Nanobody variants against Aquirufa thiamine phosphate synthase

A phenylalanine on a helix of Aquirufa thiamine phosphate synthase offers its aromatic ring to the binder, in a site that mixes leucines with acidic side chains. The binder is a nanobody (VHH) of 112 residues. Every structure and binding outcome here is a computed prediction, and none comes from an assay.

Target sequence: MRKEMLGGIYLILDITMDKVELLNKLNEIIQEEIAAVQIWDNFQLDDTKLELIQEIIQMCHQNGIPVLINNQWELLGLTQLDGVHWDKIPADIQKIQQACSQDILWGITSNNDLSVVQEAKKNGFDYISFCSMFPSSTANSCDLVRFDVVQAASEMTSIPIYLAGGIKPENLDLLNELPYTGIALVSGIMSSDQPREAIKKYQLNIKK

Starting nanobody: EVQLVESGGGLVQAGGSLRLSCVASGIIISLYAIAWYRQPPGNERDWVATIFRKSIAYADSVKGRFTVSRDNAKNTLYLQMNSLEPEDTATYYCWDQNNDIWGQGTLVTVSS

Co-folded model of the target and the binder:
Amino acid sequence: MRKEMLGGIYLILDITMDKVELLNKLNEIIQEEIAAVQIWDNFQLDDTKLELIQEIIQMCHQNGIPVLINNQWELLGLTQLDGVHWDKIPADIQKIQQACSQDILWGITSNNDLSVVQEAKKNGFDYISFCSMFPSSTANSCDLVRFDVVQAASEMTSIPIYLAGGIKPENLDLLNELPYTGIALVSGIMSSDQPREAIKKYQLNIKK
Amino acid sequence: EVQLVESGGGLVQAGGSLRLSCVASGIIISLYAIAWYRQPPGNERDWVATIFRKSIAYADSVKGRFTVSRDNAKNTLYLQMNSLEPEDTATYYCWDQNNDIWGQGTLVTVSS
């Protein structure tokens, strides 16, 4: 059965982080209402990483939280991952989708080029994530997204919109002027010594 | 075609106040996210504050001391800076985030 992505916080995990630290923080975080977890593809796959991915999936699924993989769709065949988040829609996306269960969630990073929104509609994508909404010092290749592009996208489609990049508790209120379903976060939560408190700061300002 | 022109910078003693202006042409500033940034000498640009529609956000370092306001009739954004500290010394820029247009900047020097 296909898992639903609720609005709110979409957490992105760097699994190159120390395993014990990562799992302890994740265990605290999944006690909160989390829309989904995404495993960032900044790692090299080996048996240790595959076991870690399977542990993450088990923990999240016990709390009804879907887990997606960034780009590496082949892992769907080795794991119980719930979906794939693409940085770019591959040319053969329809063949990939036909080879996968109909329960798989499909997400895409968008930018200022609204043709990405039209491709997401055409290919039946489950959500669109805009990156980056604010300047960020993190190693992030996303260009800055114009706020009017997000507004235009919401008028083109009913596909859920997530906002990402440079989002902090102090600037989140600005985004509440825009139509979005949730926000995607990486370091703002997982770099904190108190990840539940970090999540609550964002939750206080999220659009209801 | 879109232009932002900052003014109001100068030399002020610590504890003092200044008001900066950013006059826009080629856009209607009430429709877009417009920000104040500052660049201390020899450093990167730091975010100060942003106004978008009815919402205003401030960096923690200036919250409570700096106030953003907008005069739609003059198409002008203001930054009221109170309780200035030497660490506030910087070139202040306004930025139209939507069109990615920067002004030329106005220098603020806070003397101890």

In the starting model, the binder's Ala33 (CDR1), Phe52 (CDR2) and Gln97 (CDR3) lie against that ring, target Phe147. CDR2 also covers target Leu174 and Glu177, while CDR3 reaches the target loops around Met133 and Arg146. A script chooses the mutations, and each variant is compared with the parent sequence, meaning the best design so far.

Variant 1. Mutating isoleucine 56 to tyrosine and alanine 57 to isoleucine in CDR2 is expected to weaken binding greatly. In the parent, Ala57 rests against target Leu174, which Ile56 only grazes. The variant has no reliable placement on the target, so its new contacts are unknown. A branched side chain may not fit where the alanine's methyl group sits, but the two mutations are not separated.

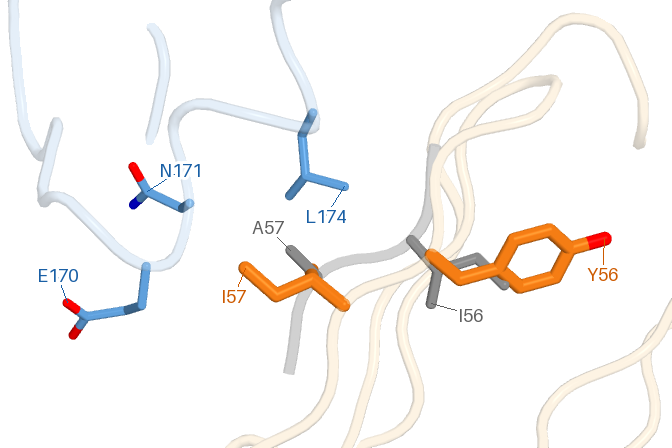
Alanine 57 to isoleucine and isoleucine 56 to tyrosine near target Glu170, Asn171 and Leu174, with old side chains gray, new ones orange and target residues blue. Here and below, any dashes link polar atoms that lie close in one sampled model; the discussion ignores those that don't recur across predictions.

Variant 2. The predicted outcome for glutamine 97 to asparagine in CDR3, compared with the parent sequence, is a large loss. Gln97 hydrogen bonds to the backbone of target Met133 and leans on Phe147, whereas the variant finds no dependable pose. Asparagine keeps the amide but is one methylene shorter, which suggests that reach matters here.

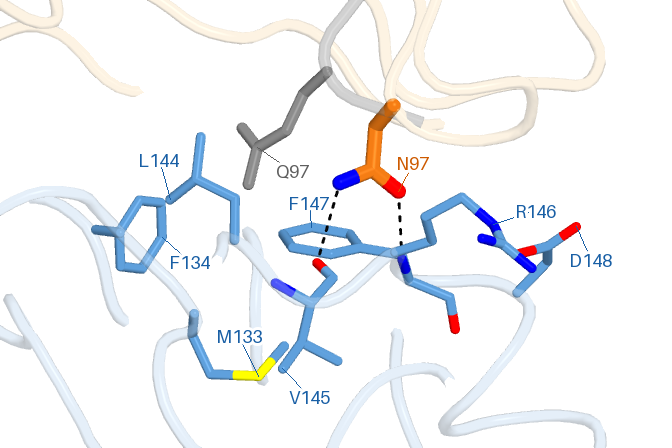
Glutamine 97 to asparagine, with target Met133, Phe134 and Leu144 through Asp148.

Variant 3. By prediction, the variant with arginine 53 to histidine, glutamine 97 to tryptophan and asparagine 98 to glutamate should bind far less tightly than the parent. The original side chains all hydrogen bond to the target's backbone: Arg53 in CDR2 at Glu177, and Gln97 and Asn98 in CDR3 at Met133 and Phe147. Such bonds need the right length and direction, so any of these mutations could explain why the modelled complex becomes uncertain.

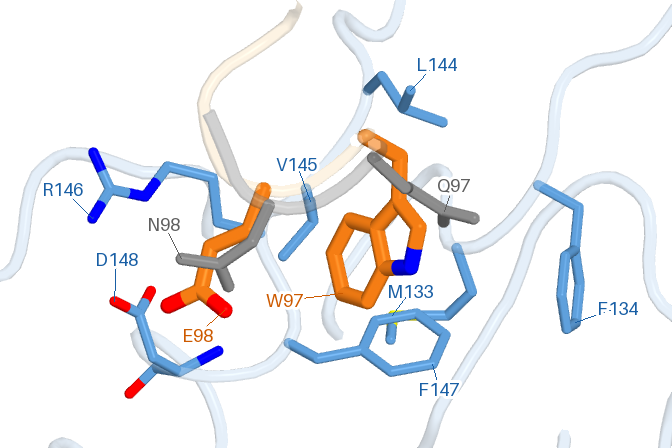
Glutamine 97 to tryptophan and asparagine 98 to glutamate, laid onto the parent's pose near target Met133, Arg146 and Phe147.

Variant 4. With lysine 54 to arginine, serine 55 to methionine and asparagine 98 to arginine, computed affinity declines steeply relative to the parent. Lys54 in CDR2 hardly meets the target, but Ser55 sits against Leu174 and hydrogen bonds to Glu177 through both backbone and side chain. No trustworthy pose remains. Methionine removes the hydroxyl, and Arg98 would bring a positive charge beside target Arg146, either of which could be costly.

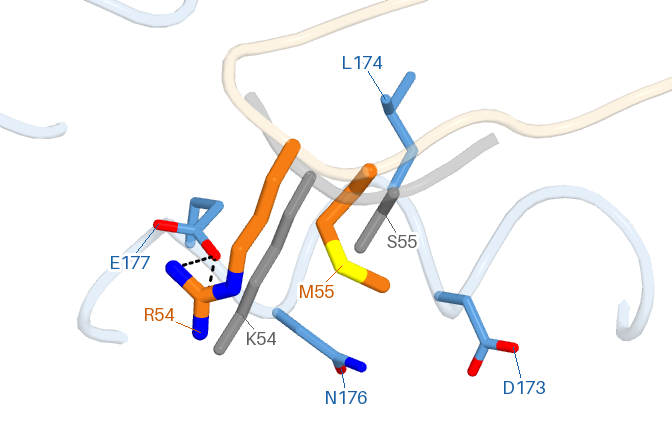
Serine 55 to methionine and lysine 54 to arginine, with target Asp173, Leu174, Asn176 and Glu177.

Variant 5. Glutamine 97 to serine is expected to weaken binding severely. Serine can form hydrogen bonds, but probably cannot span the distance that glutamine covers to the backbone of target Met133. The variant cannot be placed with confidence. As with asparagine, polarity alone seems insufficient.

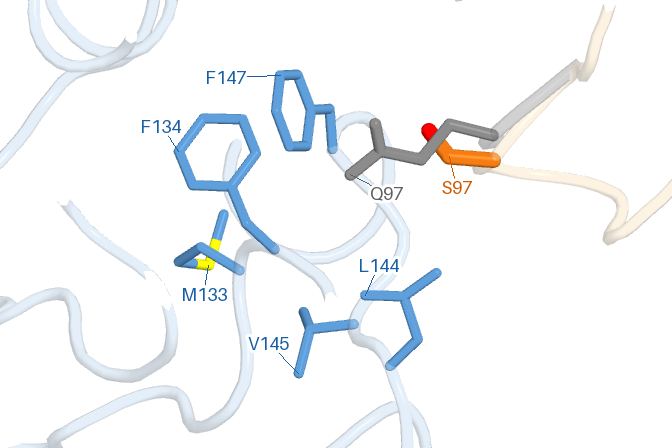
Glutamine 97 to serine, laid onto the parent's pose near target Met133, Phe134 and Phe147.

Variant 6. For isoleucine 34 to methionine, lysine 54 to aspartate and isoleucine 56 to threonine, the modelled outcome against the parent is a large loss. Ile34 in CDR1 has no lasting contact with the target, and Lys54 and Ile56 only brush its Glu177 and Leu174. These contacts do not explain the loss, and the variant gives no reliable pose to inspect.

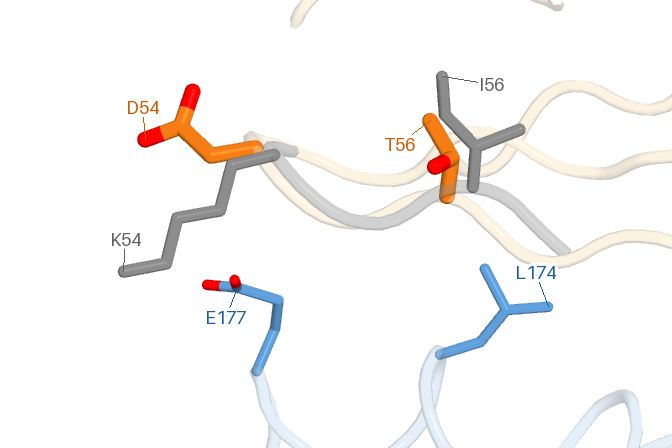
Lysine 54 to aspartate and isoleucine 56 to threonine, with target Leu174 and Glu177.

Variant 7. The isoleucine 29 to leucine variant should, by prediction, bind about as well as the parent sequence. Neither side chain makes steady contact with the target from this CDR1 position, so exchanging one hydrophobic isomer for another plausibly changes little. The mutation is not kept, and the starting nanobody remains the parent.

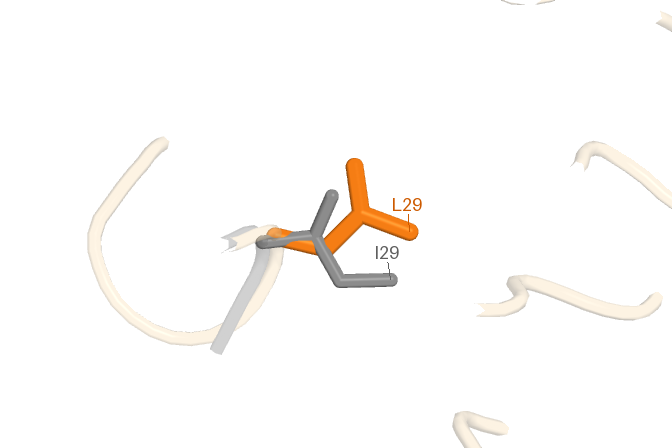
Isoleucine 29 to leucine, with no target residue close enough to draw.

Variant 8. In silico, threonine 50 to methionine with glutamine 97 to tryptophan drops affinity far below the parent's. Thr50 in CDR2 lies against target Leu174, and Gln97 reaches Met133 alongside Phe147. Both replacements are bulkier, and tryptophan lacks the glutamine's amide. Crowding or a lost hydrogen bond is plausible, though the new pose is too uncertain to tell.

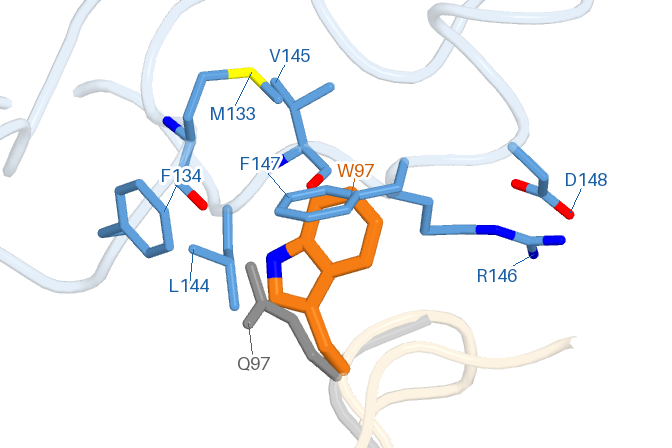
Glutamine 97 to tryptophan, laid onto the parent's pose near target Met133, Phe134 and Phe147.

Variant 9. Alanine 33 to methionine, alanine 57 to serine and asparagine 99 to glycine are together expected to weaken binding greatly. The alanines touch target Phe147 and Leu174 respectively, while Asn99 in CDR3 has no steady partner. The variant has no convincing placement. Methionine might crowd the ring, serine puts a polar group against a leucine, and glycine may loosen the loop, but none is tested alone.

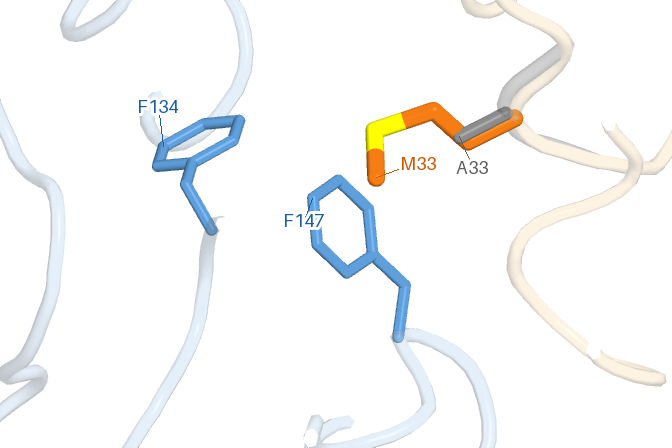
Alanine 33 to methionine, laid onto the parent's pose beside target Phe134 and Phe147.

Variant 10. The predicted outcome for serine 55 to threonine and isoleucine 56 to phenylalanine, relative to the parent, is a gain. Thr55 keeps the serine's hydrogen bonds to target Glu177 and its packing with Leu174 and Glu177, and now also meets Asp173. Phe56 loses the isoleucine's faint touch on Leu174. The contacts point to threonine, which adds a methyl group while retaining the hydroxyl, but the gain belongs to the pair. Both mutations enter the parent sequence.

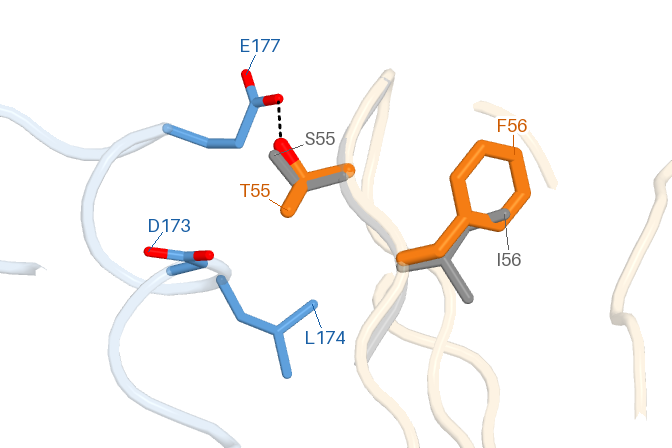
Serine 55 to threonine and isoleucine 56 to phenylalanine, with target Asp173, Leu174 and Glu177.

Variant 11. The variant with arginine 53 to glutamine, lysine 54 to aspartate and asparagine 98 to glutamate is predicted to bind far less tightly than the new parent. There, the Arg53 side chain and Lys54 backbone hydrogen bond to target Glu177, and Asn98 to the backbone of Phe147. No credible pose survives. Removing positive charge beside an acidic helix may hurt, and glutamate may be too long at position 98.

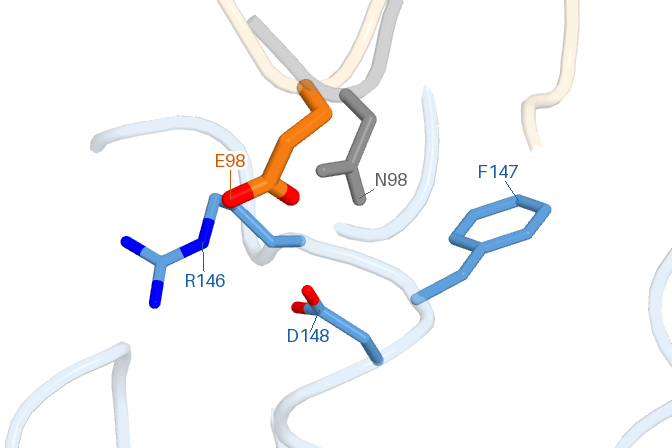
Asparagine 98 to glutamate, laid onto the parent's pose near target Arg146, Phe147 and Asp148.

Variant 12. With threonine 50 to tyrosine, tryptophan 95 to isoleucine and glutamine 97 to alanine, computed affinity falls far below the parent's. Trp95 in CDR3 covers target Pro135 and Leu144 with a broad ring that isoleucine cannot match. Alanine has no side chain able to bond to Met133, and tyrosine adds bulk where Thr50 meets Leu174. The new pose is unreliable, and any of the three could contribute.

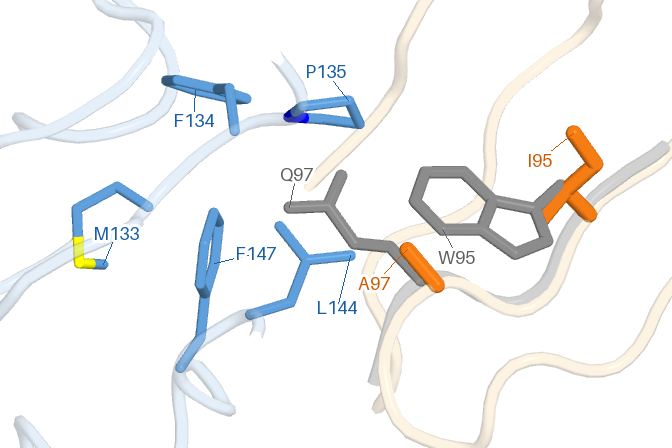
Glutamine 97 to alanine and tryptophan 95 to isoleucine, laid onto the parent's pose near target Met133, Pro135, Leu144 and Phe147.

Variant 13. Threonine 55 to isoleucine, alanine 57 to serine and glutamine 97 to aspartate are expected to weaken binding sharply. Isoleucine lacks the hydroxyl that bonds to target Glu177, serine is more polar against Leu174, and aspartate is shorter than the glutamine that reaches Met133. Each is a possible cause, and the modelled complex is too doubtful to distinguish them.

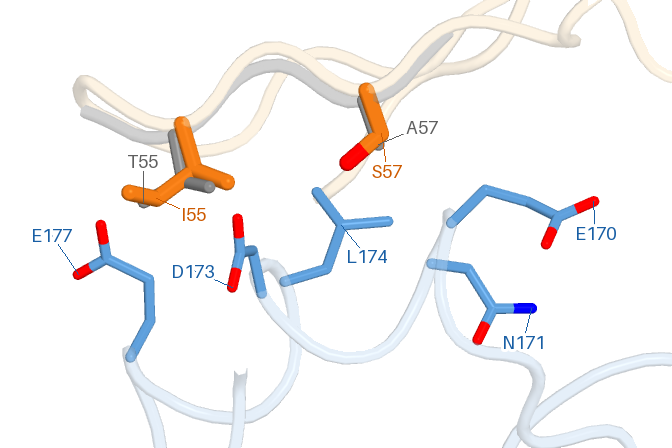
Threonine 55 to isoleucine and alanine 57 to serine, laid onto the parent's pose near target Asp173, Leu174 and Glu177.

Variant 14. For alanine 33 to proline in CDR1, the predicted outcome against the parent is a gain. Proline rests on target Phe147 as alanine does, while binder Gln97 gives up its contact with that ring and keeps its bond to Met133. The compact proline ring may fit the aromatic surface better or stiffen the binder's backbone, though the contacts alone do not show why it helps. Pro33 is carried forward.

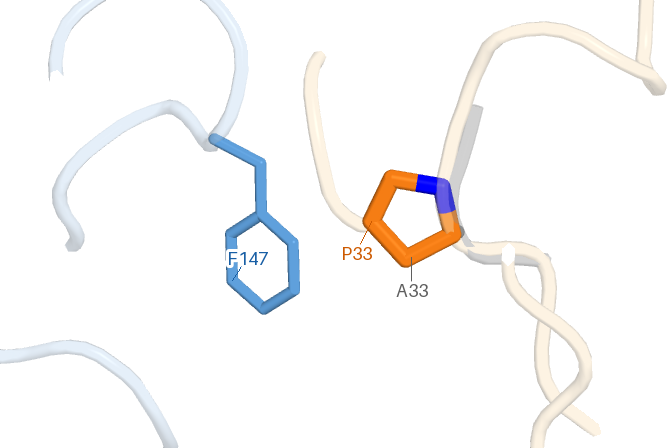
Alanine 33 to proline, beside target Phe147.

Variant 15. The alanine 57 to methionine variant should bind far less tightly than the parent, according to the prediction. Ala57 sits against target Leu174, and with methionine the nanobody has no well-defined placement. Methionine is chemically suited to a leucine, so this single mutation suggests a lack of room, in keeping with the isoleucine in variant 1.

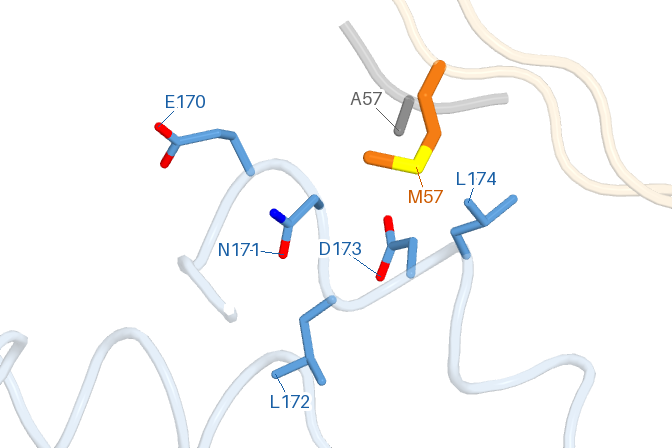
Alanine 57 to methionine, with target Glu170 through Leu174.

Variant 16. In silico, the affinity of the variant with lysine 54 to glutamate and asparagine 98 to aspartate is on par with the parent's. Glu54 bonds through its backbone to target Glu177, which Lys54 only skims in this parent. Asn98 already lies against target Arg146 and bonds to Asp148 and the Phe147 backbone. Asp98 packs with Arg146 and Phe147, bonds to Arg146 through its own backbone, and accepts hydrogen bonds from the backbone of Phe147 and Asp148. A short carboxylate suits backbone NH groups, but repulsion from nearby Asp148 may offset the benefit. The parent is unchanged.

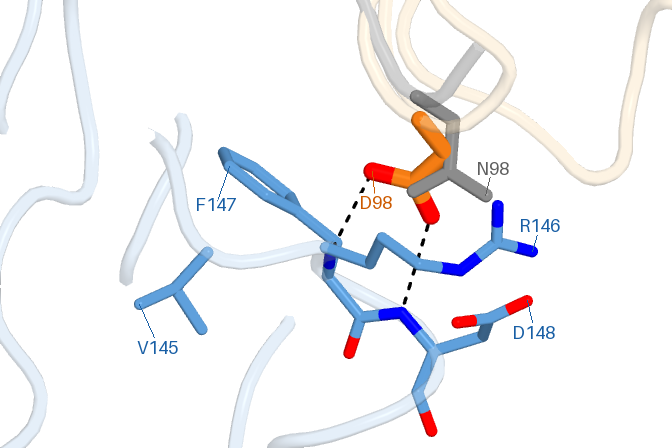
Asparagine 98 to aspartate, with target Val145, Arg146, Phe147 and Asp148.

Variant 17. Lysine 54 to glutamate, phenylalanine 56 to threonine and asparagine 98 to aspartate are together expected to improve binding. Glu54 and Asp98 make the same contacts as in variant 16, so the difference lies with Thr56, at least in this background. It touches target Leu174 only lightly, where Phe56 has no steady contact, and that hardly explains the gain. A small polar residue may suit this spot better than an unpartnered aromatic ring, although Thr56 does not prevent the loss in variant 6. All three mutations are kept.

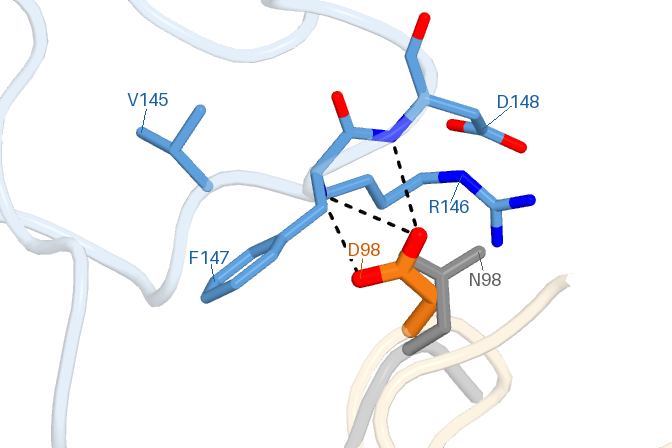
Asparagine 98 to aspartate in this variant, beside target Val145 through Asp148.

Variant 17 is the best design overall, differing from the start by Pro33, Glu54, Thr55, Thr56 and Asp98. Its predicted binding is far better than the starting nanobody's, and its interface is modelled with moderate confidence.

Final nanobody: EVQLVESGGGLVQAGGSLRLSCVASGIIISLYPIAWYRQPPGNERDWVATIFRETTAYADSVKGRFTVSRDNAKNTLYLQMNSLEPEDTATYYCWDQDNDIWGQGTLVTVSS

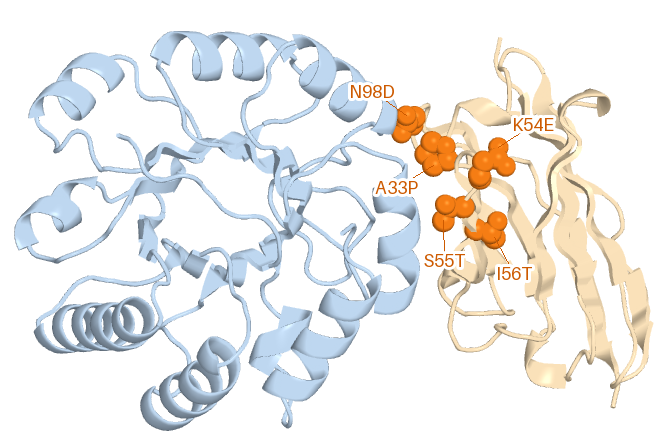
The whole final complex, with the target pale blue, the binder pale orange and the side chains that differ from the start as orange spheres.

Around target Phe147, the predictions favor a compact nonpolar residue at binder position 33, with proline ahead of alanine. In CDR3 they favor glutamine at 97 to reach the backbone of target Met133, and a short asparagine or aspartate at 98 for the backbone around Phe147. Binder Asn99 also bonds to target Arg146 in the final model. Aromatic packing comes from binder Phe52 on Phe147, Glu177 and Leu178, Trp95 on Pro135 and Leu144, and framework Trp47 on Glu170 and Asn171, although no variant isolates their contributions.

Along target Leu174 and Glu177, the favored designs keep small residues at binder positions 50 and 57, arginine at 53 and a hydroxyl at 55, with threonine at 56 alongside Glu54 and Asp98. The clearest things to avoid are shortening Gln97 and enlarging Ala57. Bulk at 33, 50 or 97, long charged side chains at 98 and loss of the hydroxyl at 55 also look unfavorable, though those predictions rest only on combined mutations.